The target is Thap domain-containing protein 9 from Formicinae.

Target sequence: MSINAEPGFQDVLSALRQLKDEDRDCNLVFDSLAIRKQVMWDKQCQKYIGYCNYGNELHLEGSGTVATEVLVFMLVGISGKWKWPIGYFFIDKIKAVIQAEIIKTAFTLAGNAGVRVCSITCDGAITNIRTLEILG

Starting binder sequence: NIIYAVIEALFSILRSVMAKYNSSPSGKKKIKENYKKIFKKVLKKVKKFVKKKYKKKLSKKEIEEIIEIAEKIIKKLLKLLIKFDIN

Structure prediction before any mutation:
């Protein structure tokens, strides 16, 4: 899974583990960003694997379609002292159950880095509302 | 896939640049300047990465299109950081 594999992510983990206790509460923020088809070699229909990759830790398969968005995740320290983009996923109209599993994984990884996710922020899209309902 | 590699590099570069700013919140005026500096620095590094890696593989027009995509993504990420940093 790309969320934890990058060299820059190890620097984030080190920084999070060094936080003072008063700075460990954070907000998990996620949103999606559109990407242009021209770069995706989309002149032809592509039955491509790997574009919708939800990570090995979730034991989920990619959709086989060309990704149209990047789903991004950030942690924002509530004390206002830090913000880290922590992960991204290539998606095409992600389903709420899949998004909820990604968020649960983010909670576990944040906890392992010693920070506490106190809130979740996203826009009011129907899929995001359903995702939050699934999480409870 | 070229866009996946560019986005991976973009995130790595953004994290590296942001490390300088993450424990030193500035005044309101300096906050605007810090985000502008971050954008310029990340974009410059992403442009260098894309040109170096794909100069021989892609046309000039294709490279420019990839950079435009990266620029939009950087702007959106910084906009999210501003939206949720109400200091």
């Amino acid at each position: 899974m790309s969320i934890n594999a990058e060299p820059g992510f190890q620097d984030v983990l080190s920084a999070l583990r060094q936080l003072k206790d008063e700075d460990r509460d954070c907000n998990l923020v996620f949103d999606s960003l559109a990407i242009r088809k021209q770069v995706m070699w989309d002149k032809q229909c592509q039955k491509y694997i790997g574009y919708c990759n939800y990570g090995n830790e979730l034991h989920l398969e990619g959709s086989g379609t060309v990704a149209t968005e990047v789903l991004v995740f950030m942690l924002v320290g509530i004390s206002g002292k830090w913000k880290w983009p922590i992960g991204y996923f290539f998606i095409d109209k992600i389903k709420a159950v899949i998004q909820a599993e990604i968020i649960k994984t983010a909670f576990t990884l944040a906890g392992n880095a010693g920070v506490r996710v106190c809130s979740i922020t996203c826009d009011g899209a129907i899929t995001n509302i359903r995702t939050l309902e699934i999480l409870g | 896939n070229i866009i996946y590699a560019v986005i991976e590099a973009l995130f790595s570069i953004l994290r590296s640049v942001m490390a300088k700013y993450n424990s030193s919140p500035s005044g309101k005026k300096k906050i605007k300047e810090n985000y502008k500096k971050i954008f310029k620095k990340v974009l410059k590094k992403v442009k260098k990465f894309v040109k170096k890696k794909y100069k021989k593989k892609l046309s000039k027009k294709e490279i420019e299109e990839i950079i435009e995509i990266a620029e939009k993504i950087i702007k959106k990420l910084l906009k999210l950081l501003i939206k949720f940093d109400i200091n």

All structures and binding outcomes here are computed predictions, not experimental measurements.

## Variant 1: Ile2→Pro

Binder Ile2, at the start of helix 1, has no stable contact with the target. With Ile2→Pro, the binder is predicted to bind much more strongly, and this variant becomes the incumbent. Pro2 rests against target Asp42, and binder Tyr4 gains contacts with target Ala5, Glu6 and Pro7. Proline suits a helix's first turn and may help seat this end.

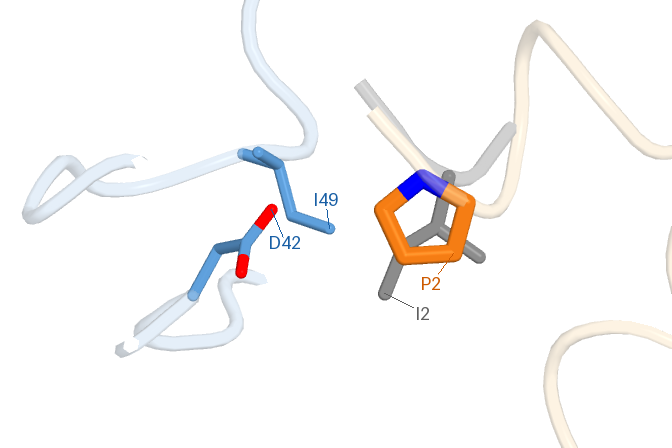
Ile2→Pro near target Asp42 and Ile49, with the old binder overlaid on the new pose, the old side chain gray, the new one orange and target residues blue. These views use one predicted model apiece and draw its polar contacts as dashes; the text counts only contacts that most of the models share.

## Variant 2: Lys76→Val

Binder Lys76, in helix 3, lies against target Leu33 and forms a salt bridge with Asp31. Lys76→Val leaves the predicted hold far looser than the incumbent's. No reliable pose emerges, plausibly because short, uncharged valine cannot pair with the aspartate.

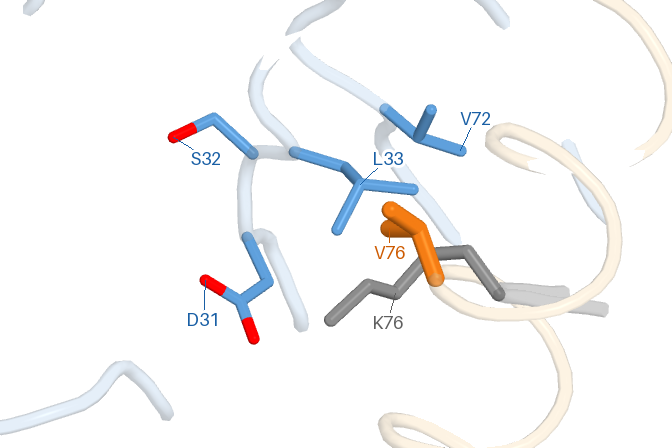
Lys76→Val with target Asp31, Ser32, Leu33 and Val72.

## Variant 3: Asn87→His

The binder's terminal Asn87 makes no lasting target contact. Asn87→His shows essentially no change in predicted affinity and is not kept. The histidine only grazes target Gly80, and binder Asp85 loses its salt bridge to target Lys83, suggesting that this tail contributes little.

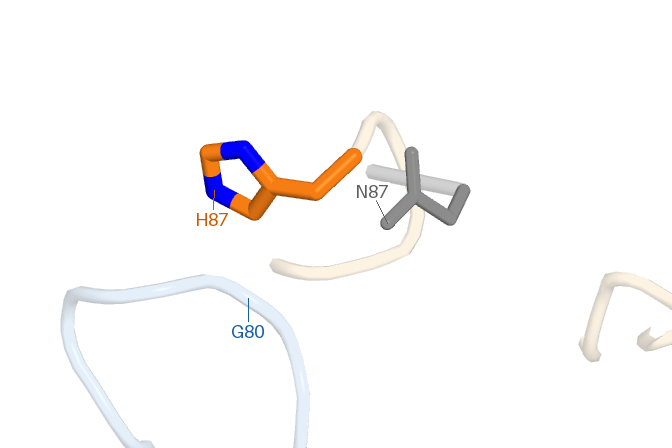
Asn87→His beside target Gly80.

## Variant 4: Leu81→Arg

Binder Leu81, in helix 3, sits against target Met74 and Lys83. Given Leu81→Arg, the binder is expected to bind much less strongly, and the incumbent stands. The variant cannot be placed with confidence. Arginine probably brings an unwelcome positive charge into a largely nonpolar site beside a lysine.

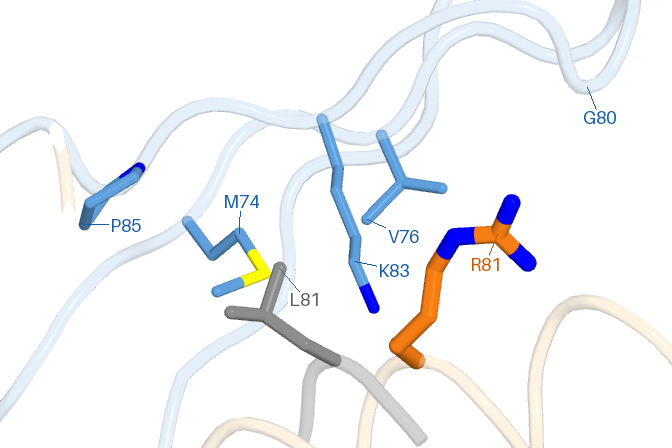
Leu81→Arg among target Met74, Val76, Lys83 and Pro85.

## Variant 5: Ile7→Tyr, Lys57→Tyr, Lys72→Glu

Binder Ile7 contacts target Tyr88 and Phe90, Lys57 brushes target Gln44, and Lys72 lies along target Leu33. Together, the substitutions leave the modelled hold far looser, and none is kept. Tyr7 meets the same aromatic pair, Tyr57 has no stable partner, and Glu72 forms a salt bridge with target Arg36. Binder Ile3 and Tyr4 lose contacts, so the larger Tyr7 may displace helix 1, but no substitution is isolated.

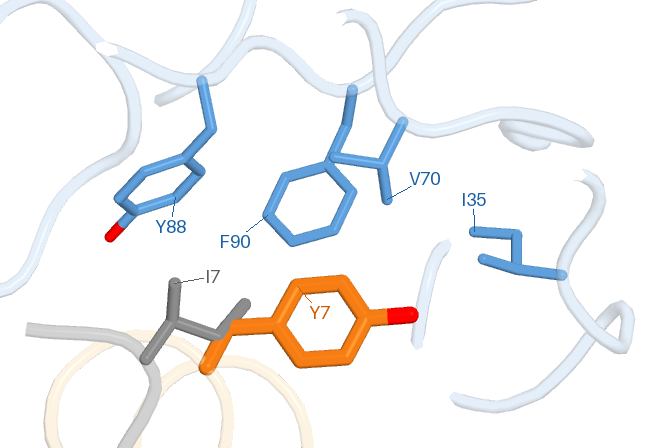
Ile7→Tyr with target Ile35, Val70, Tyr88 and Phe90.

## Variant 6: Arg15→Tyr

Binder Arg15, in helix 1, contacts target Val12 and Trp84 and hydrogen-bonds to the Pro85 backbone. Arg15→Tyr shows a large loss in predicted affinity and is dropped. Tyrosine keeps both nonpolar contacts but not the hydrogen bond, and the pose shifts, taking binder Ile3 off target Met40, Ile49 and Phe90. The long, rigid side chain may fit poorly here.

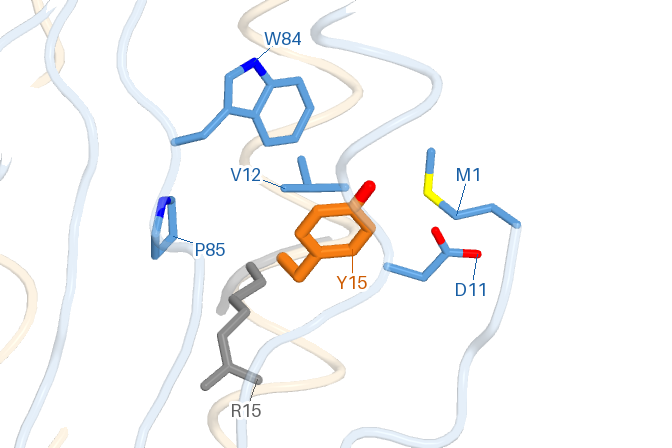
Arg15→Tyr near target Val12, Trp84 and Pro85, with the old binder overlaid on the new pose.

## Variant 7: Ala5→Arg

Binder Ala5 only lightly touches the target's own Ala5. With Ala5→Arg, the binder is predicted to bind much less strongly, so alanine stays. Arginine merely skims target Asn4, while the binder shifts and its Asn1 and Ile3 lose contacts. A long side chain may crowd the target's N-terminal segment.

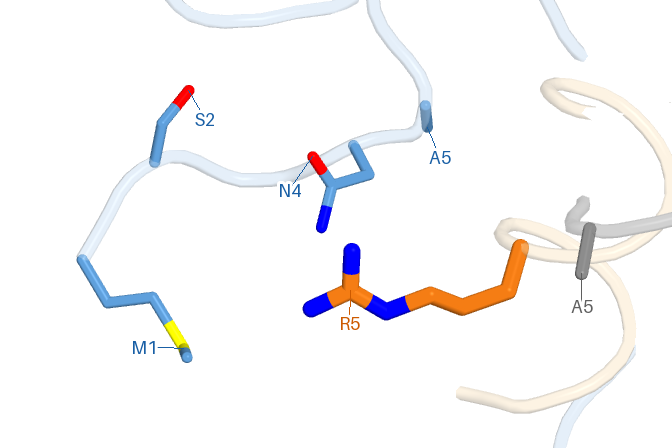
Ala5→Arg near target Met1, Ser2, Asn4 and Ala5.

## Variant 8: Lys76→Leu

Binder Lys76 pairs with target Asp31 and leans on Leu33. Lys76→Leu leaves the computed hold far looser than the incumbent's. Leucine touches target Asp31, Ser32, Leu33 and Val72, and binder Lys79 takes over the salt bridge, but binder Ile73 comes off Leu33. Neither broader contact nor a relocated ion pair appears to replace lysine at this position.

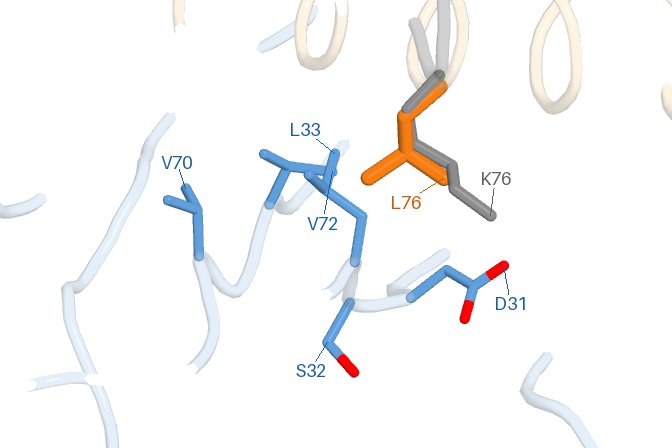
Lys76→Leu with target Asp31, Ser32, Leu33 and Val72.

## Variant 9: Pro2→Tyr

Binder Pro2 rests against target Asp42. Pro2→Tyr shows a large loss in computed affinity, and proline is retained. Tyrosine contacts target Met40 instead, the pose moves, and binder Ile3 loses Met40, Ile49 and Phe90. Since isoleucine also fares worse, this position seems to favor proline's compact, constrained ring over bulk.

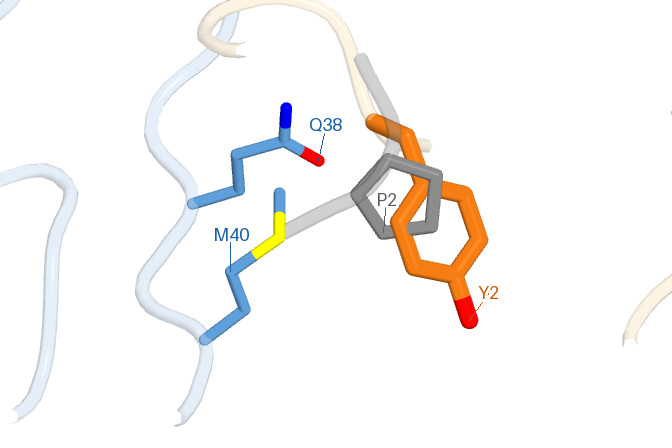
Pro2→Tyr near target Gln38 and Met40, with the old binder overlaid on the new pose.

## Variant 10: Glu8→Asn

Binder Glu8, in helix 1, contacts target Ala5 and hydrogen-bonds to the Glu6 backbone. After Glu8→Asn, the binder is expected to bind more strongly, making this the incumbent. Asparagine hydrogen-bonds to target Gln10 and Tyr88 and lies against the latter. Its neutral amide can both donate and accept hydrogen bonds, which likely suits these partners.

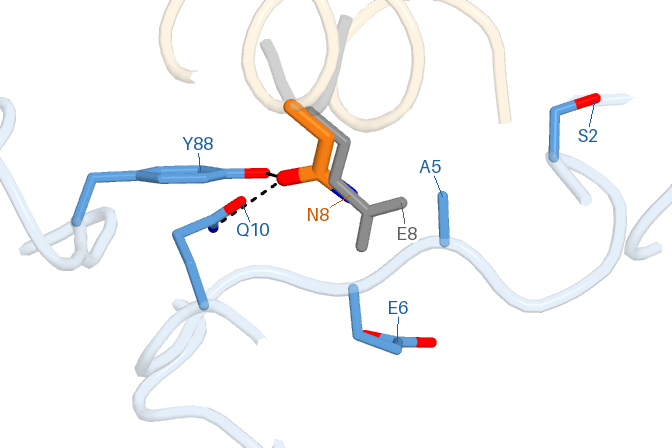
Glu8→Asn with target Ala5, Glu6, Gln10 and Tyr88.

## Variant 11: Ile86→Gln

Binder Ile86, in the tail, contacts target Gly80. Ile86→Gln leaves the predicted hold about as it was and is not adopted. Glutamine makes only glancing contacts with target Ile78, Ser79, Gly80 and Lys83, so this edge apparently has little need for a nonpolar side chain.

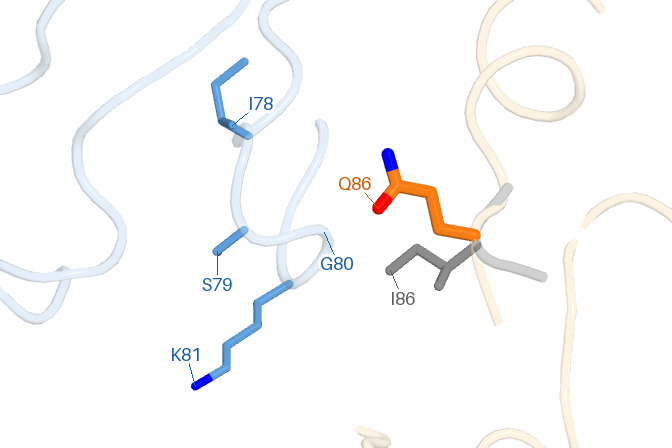
Ile86→Gln beside target Ile78, Ser79, Gly80 and Lys81.

## Variant 12: Ser23→Gln

Binder Ser23, at the far end of helix 1, touches target Lys81. Ser23→Gln shows no appreciable change in modelled affinity, and serine stays. Glutamine finds no stable partner, while binder Leu14 and Arg15 gain contacts with target Pro85 and Gln10, respectively. The position appears peripheral.

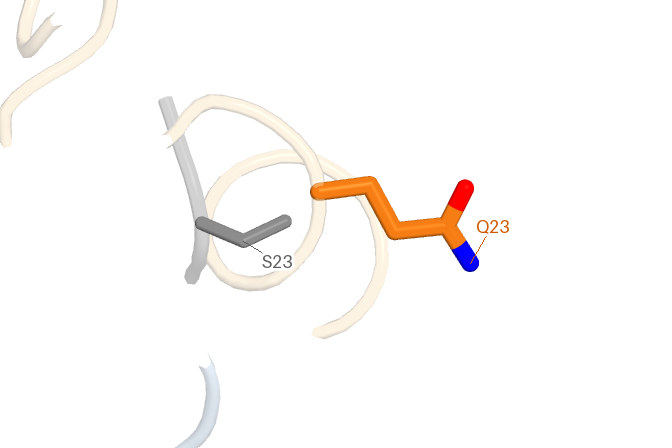
Ser23→Gln with the old binder overlaid on the new pose and no target residue close enough to draw.

## Variant 13: Asn1→Ser

Binder Asn1 contacts target Ile49, and its backbone hydrogen-bonds to target Asp42. With Asn1→Ser, the binder is predicted to bind more strongly, and the substitution is carried forward. Serine keeps only the Ile49 contact, and binder Ile3 loses target Phe90, so the contacts do not explain the gain.

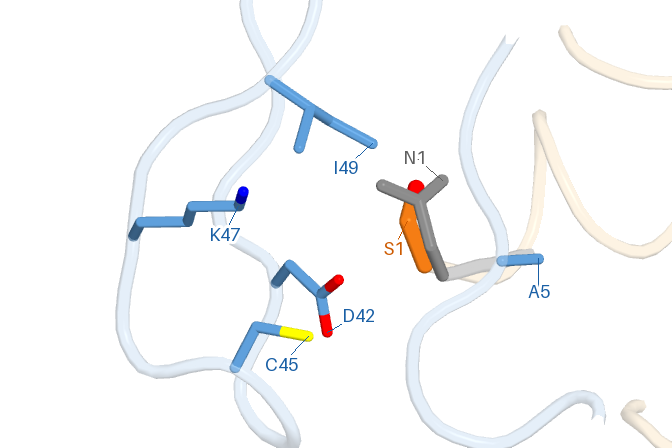
Asn1→Ser with target Asp42, Cys45, Lys47 and Ile49.

## Variant 14: Glu68→Asp, Lys72→Glu, Lys76→Arg

Binder Glu68 and Lys76 form salt bridges with target Arg36 and Asp31, respectively, and both Lys72 and Lys76 contact target Leu33. The three substitutions leave the expected hold far looser, and the incumbent remains. Asp68 scarcely reaches Arg36, Glu72 has no stable contact, and Arg76 keeps only Leu33. Both bridges vanish although their charges are conserved, suggesting that length and geometry matter, but the blame cannot be apportioned.

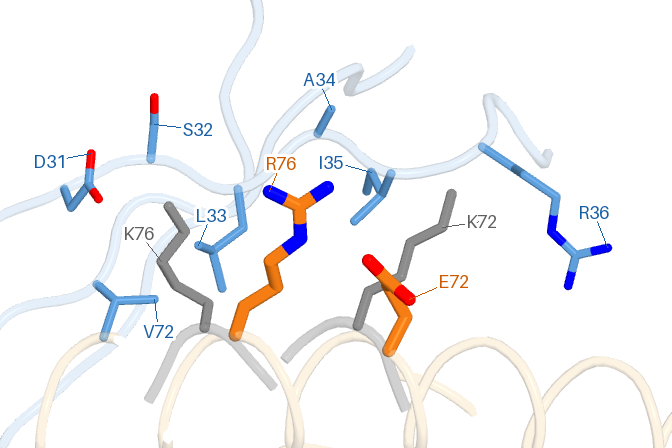
Lys76→Arg and Lys72→Glu with target Asp31, Leu33, Ala34 and Arg36.

## Variant 15: Lys57→Gln

Binder Lys57, in helix 2, has no persistent target contact in the incumbent. Lys57→Gln shows about the same predicted affinity and is not kept. Glutamine likewise stays clear of the target, consistent with a position outside the interface.

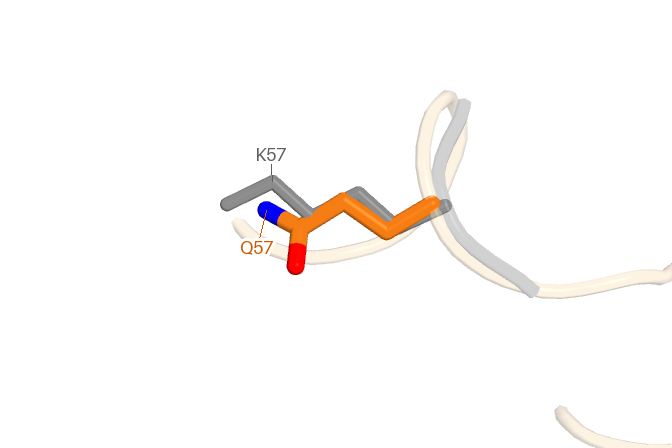
Lys57→Gln with no target residue close enough to draw.

## Variant 16: Arg15→His, Leu81→Met, Phe84→Ser

Binder Arg15 contacts target Val12 and Trp84, Leu81 meets target Met74 and Lys83, and Phe84 covers target Val29, Met74, Val76 and Thr121. With all three substitutions, the binder is predicted to bind more strongly and becomes the incumbent. His15 keeps arginine's contacts and restores the hydrogen bond to the target Pro85 backbone. Met81 adds Pro85 to leucine's partners, while Ser84 retains only Val76 and binder Leu80 moves from Met74 to Val29. A compact hydrogen-bond donor and a flexible nonpolar chain may improve the fit, but no single substitution can be credited.

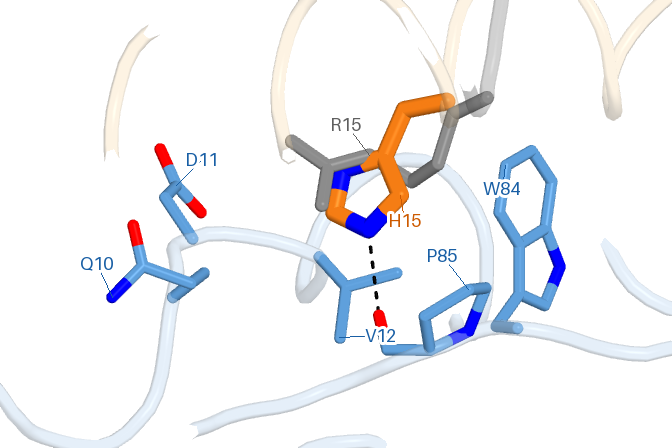
Arg15→His with target Gln10, Val12, Trp84 and Pro85.

## Best design and the target's preferences

Variant 16 is the best overall and is predicted to bind far more strongly than the starting design. It carries Asn1→Ser, Ile2→Pro, Glu8→Asn, Arg15→His, Leu81→Met and Phe84→Ser.

Final binder sequence: SPIYAVINALFSILHSVMAKYNSSPSGKKKIKENYKKIFKKVLKKVKKFVKKKYKKKLSKKEIEEIIEIAEKIIKKLLKLMIKSDIN

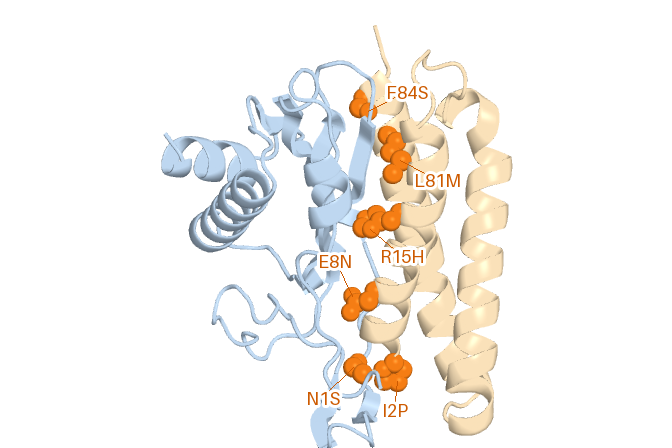
The final complex, with the target pale blue, the binder pale orange and side chains that differ from the start as orange spheres.

The predictions favor a binder that engages this target through helices 1 and 3. Helix 1 does best with compact residues at its start (Ser1, Pro2, Ala5) and a neutral amide at position 8 for target Gln10 and Tyr88. Binder Tyr4 and Ile7 cover target Phe90, Phe11 and Leu14 meet target Pro85, and His15 and Asn22 hydrogen-bond to the target backbone, although of these only position 15 is varied alone.

On helix 3, the predictions favor lysine at position 76 for target Asp31 and Leu33, and leucine or methionine at 81 for target Met74. The best design also keeps Glu68 paired with target Arg36 and nonpolar Ile73, Leu77 and Leu80 against the target's strands. Binder positions 23, 57, 86 and 87 tolerate the polar substitutions tried singly. The predictions disfavor tyrosine at 2 or 15, arginine at 5 or 81, and a nonpolar replacement for Lys76.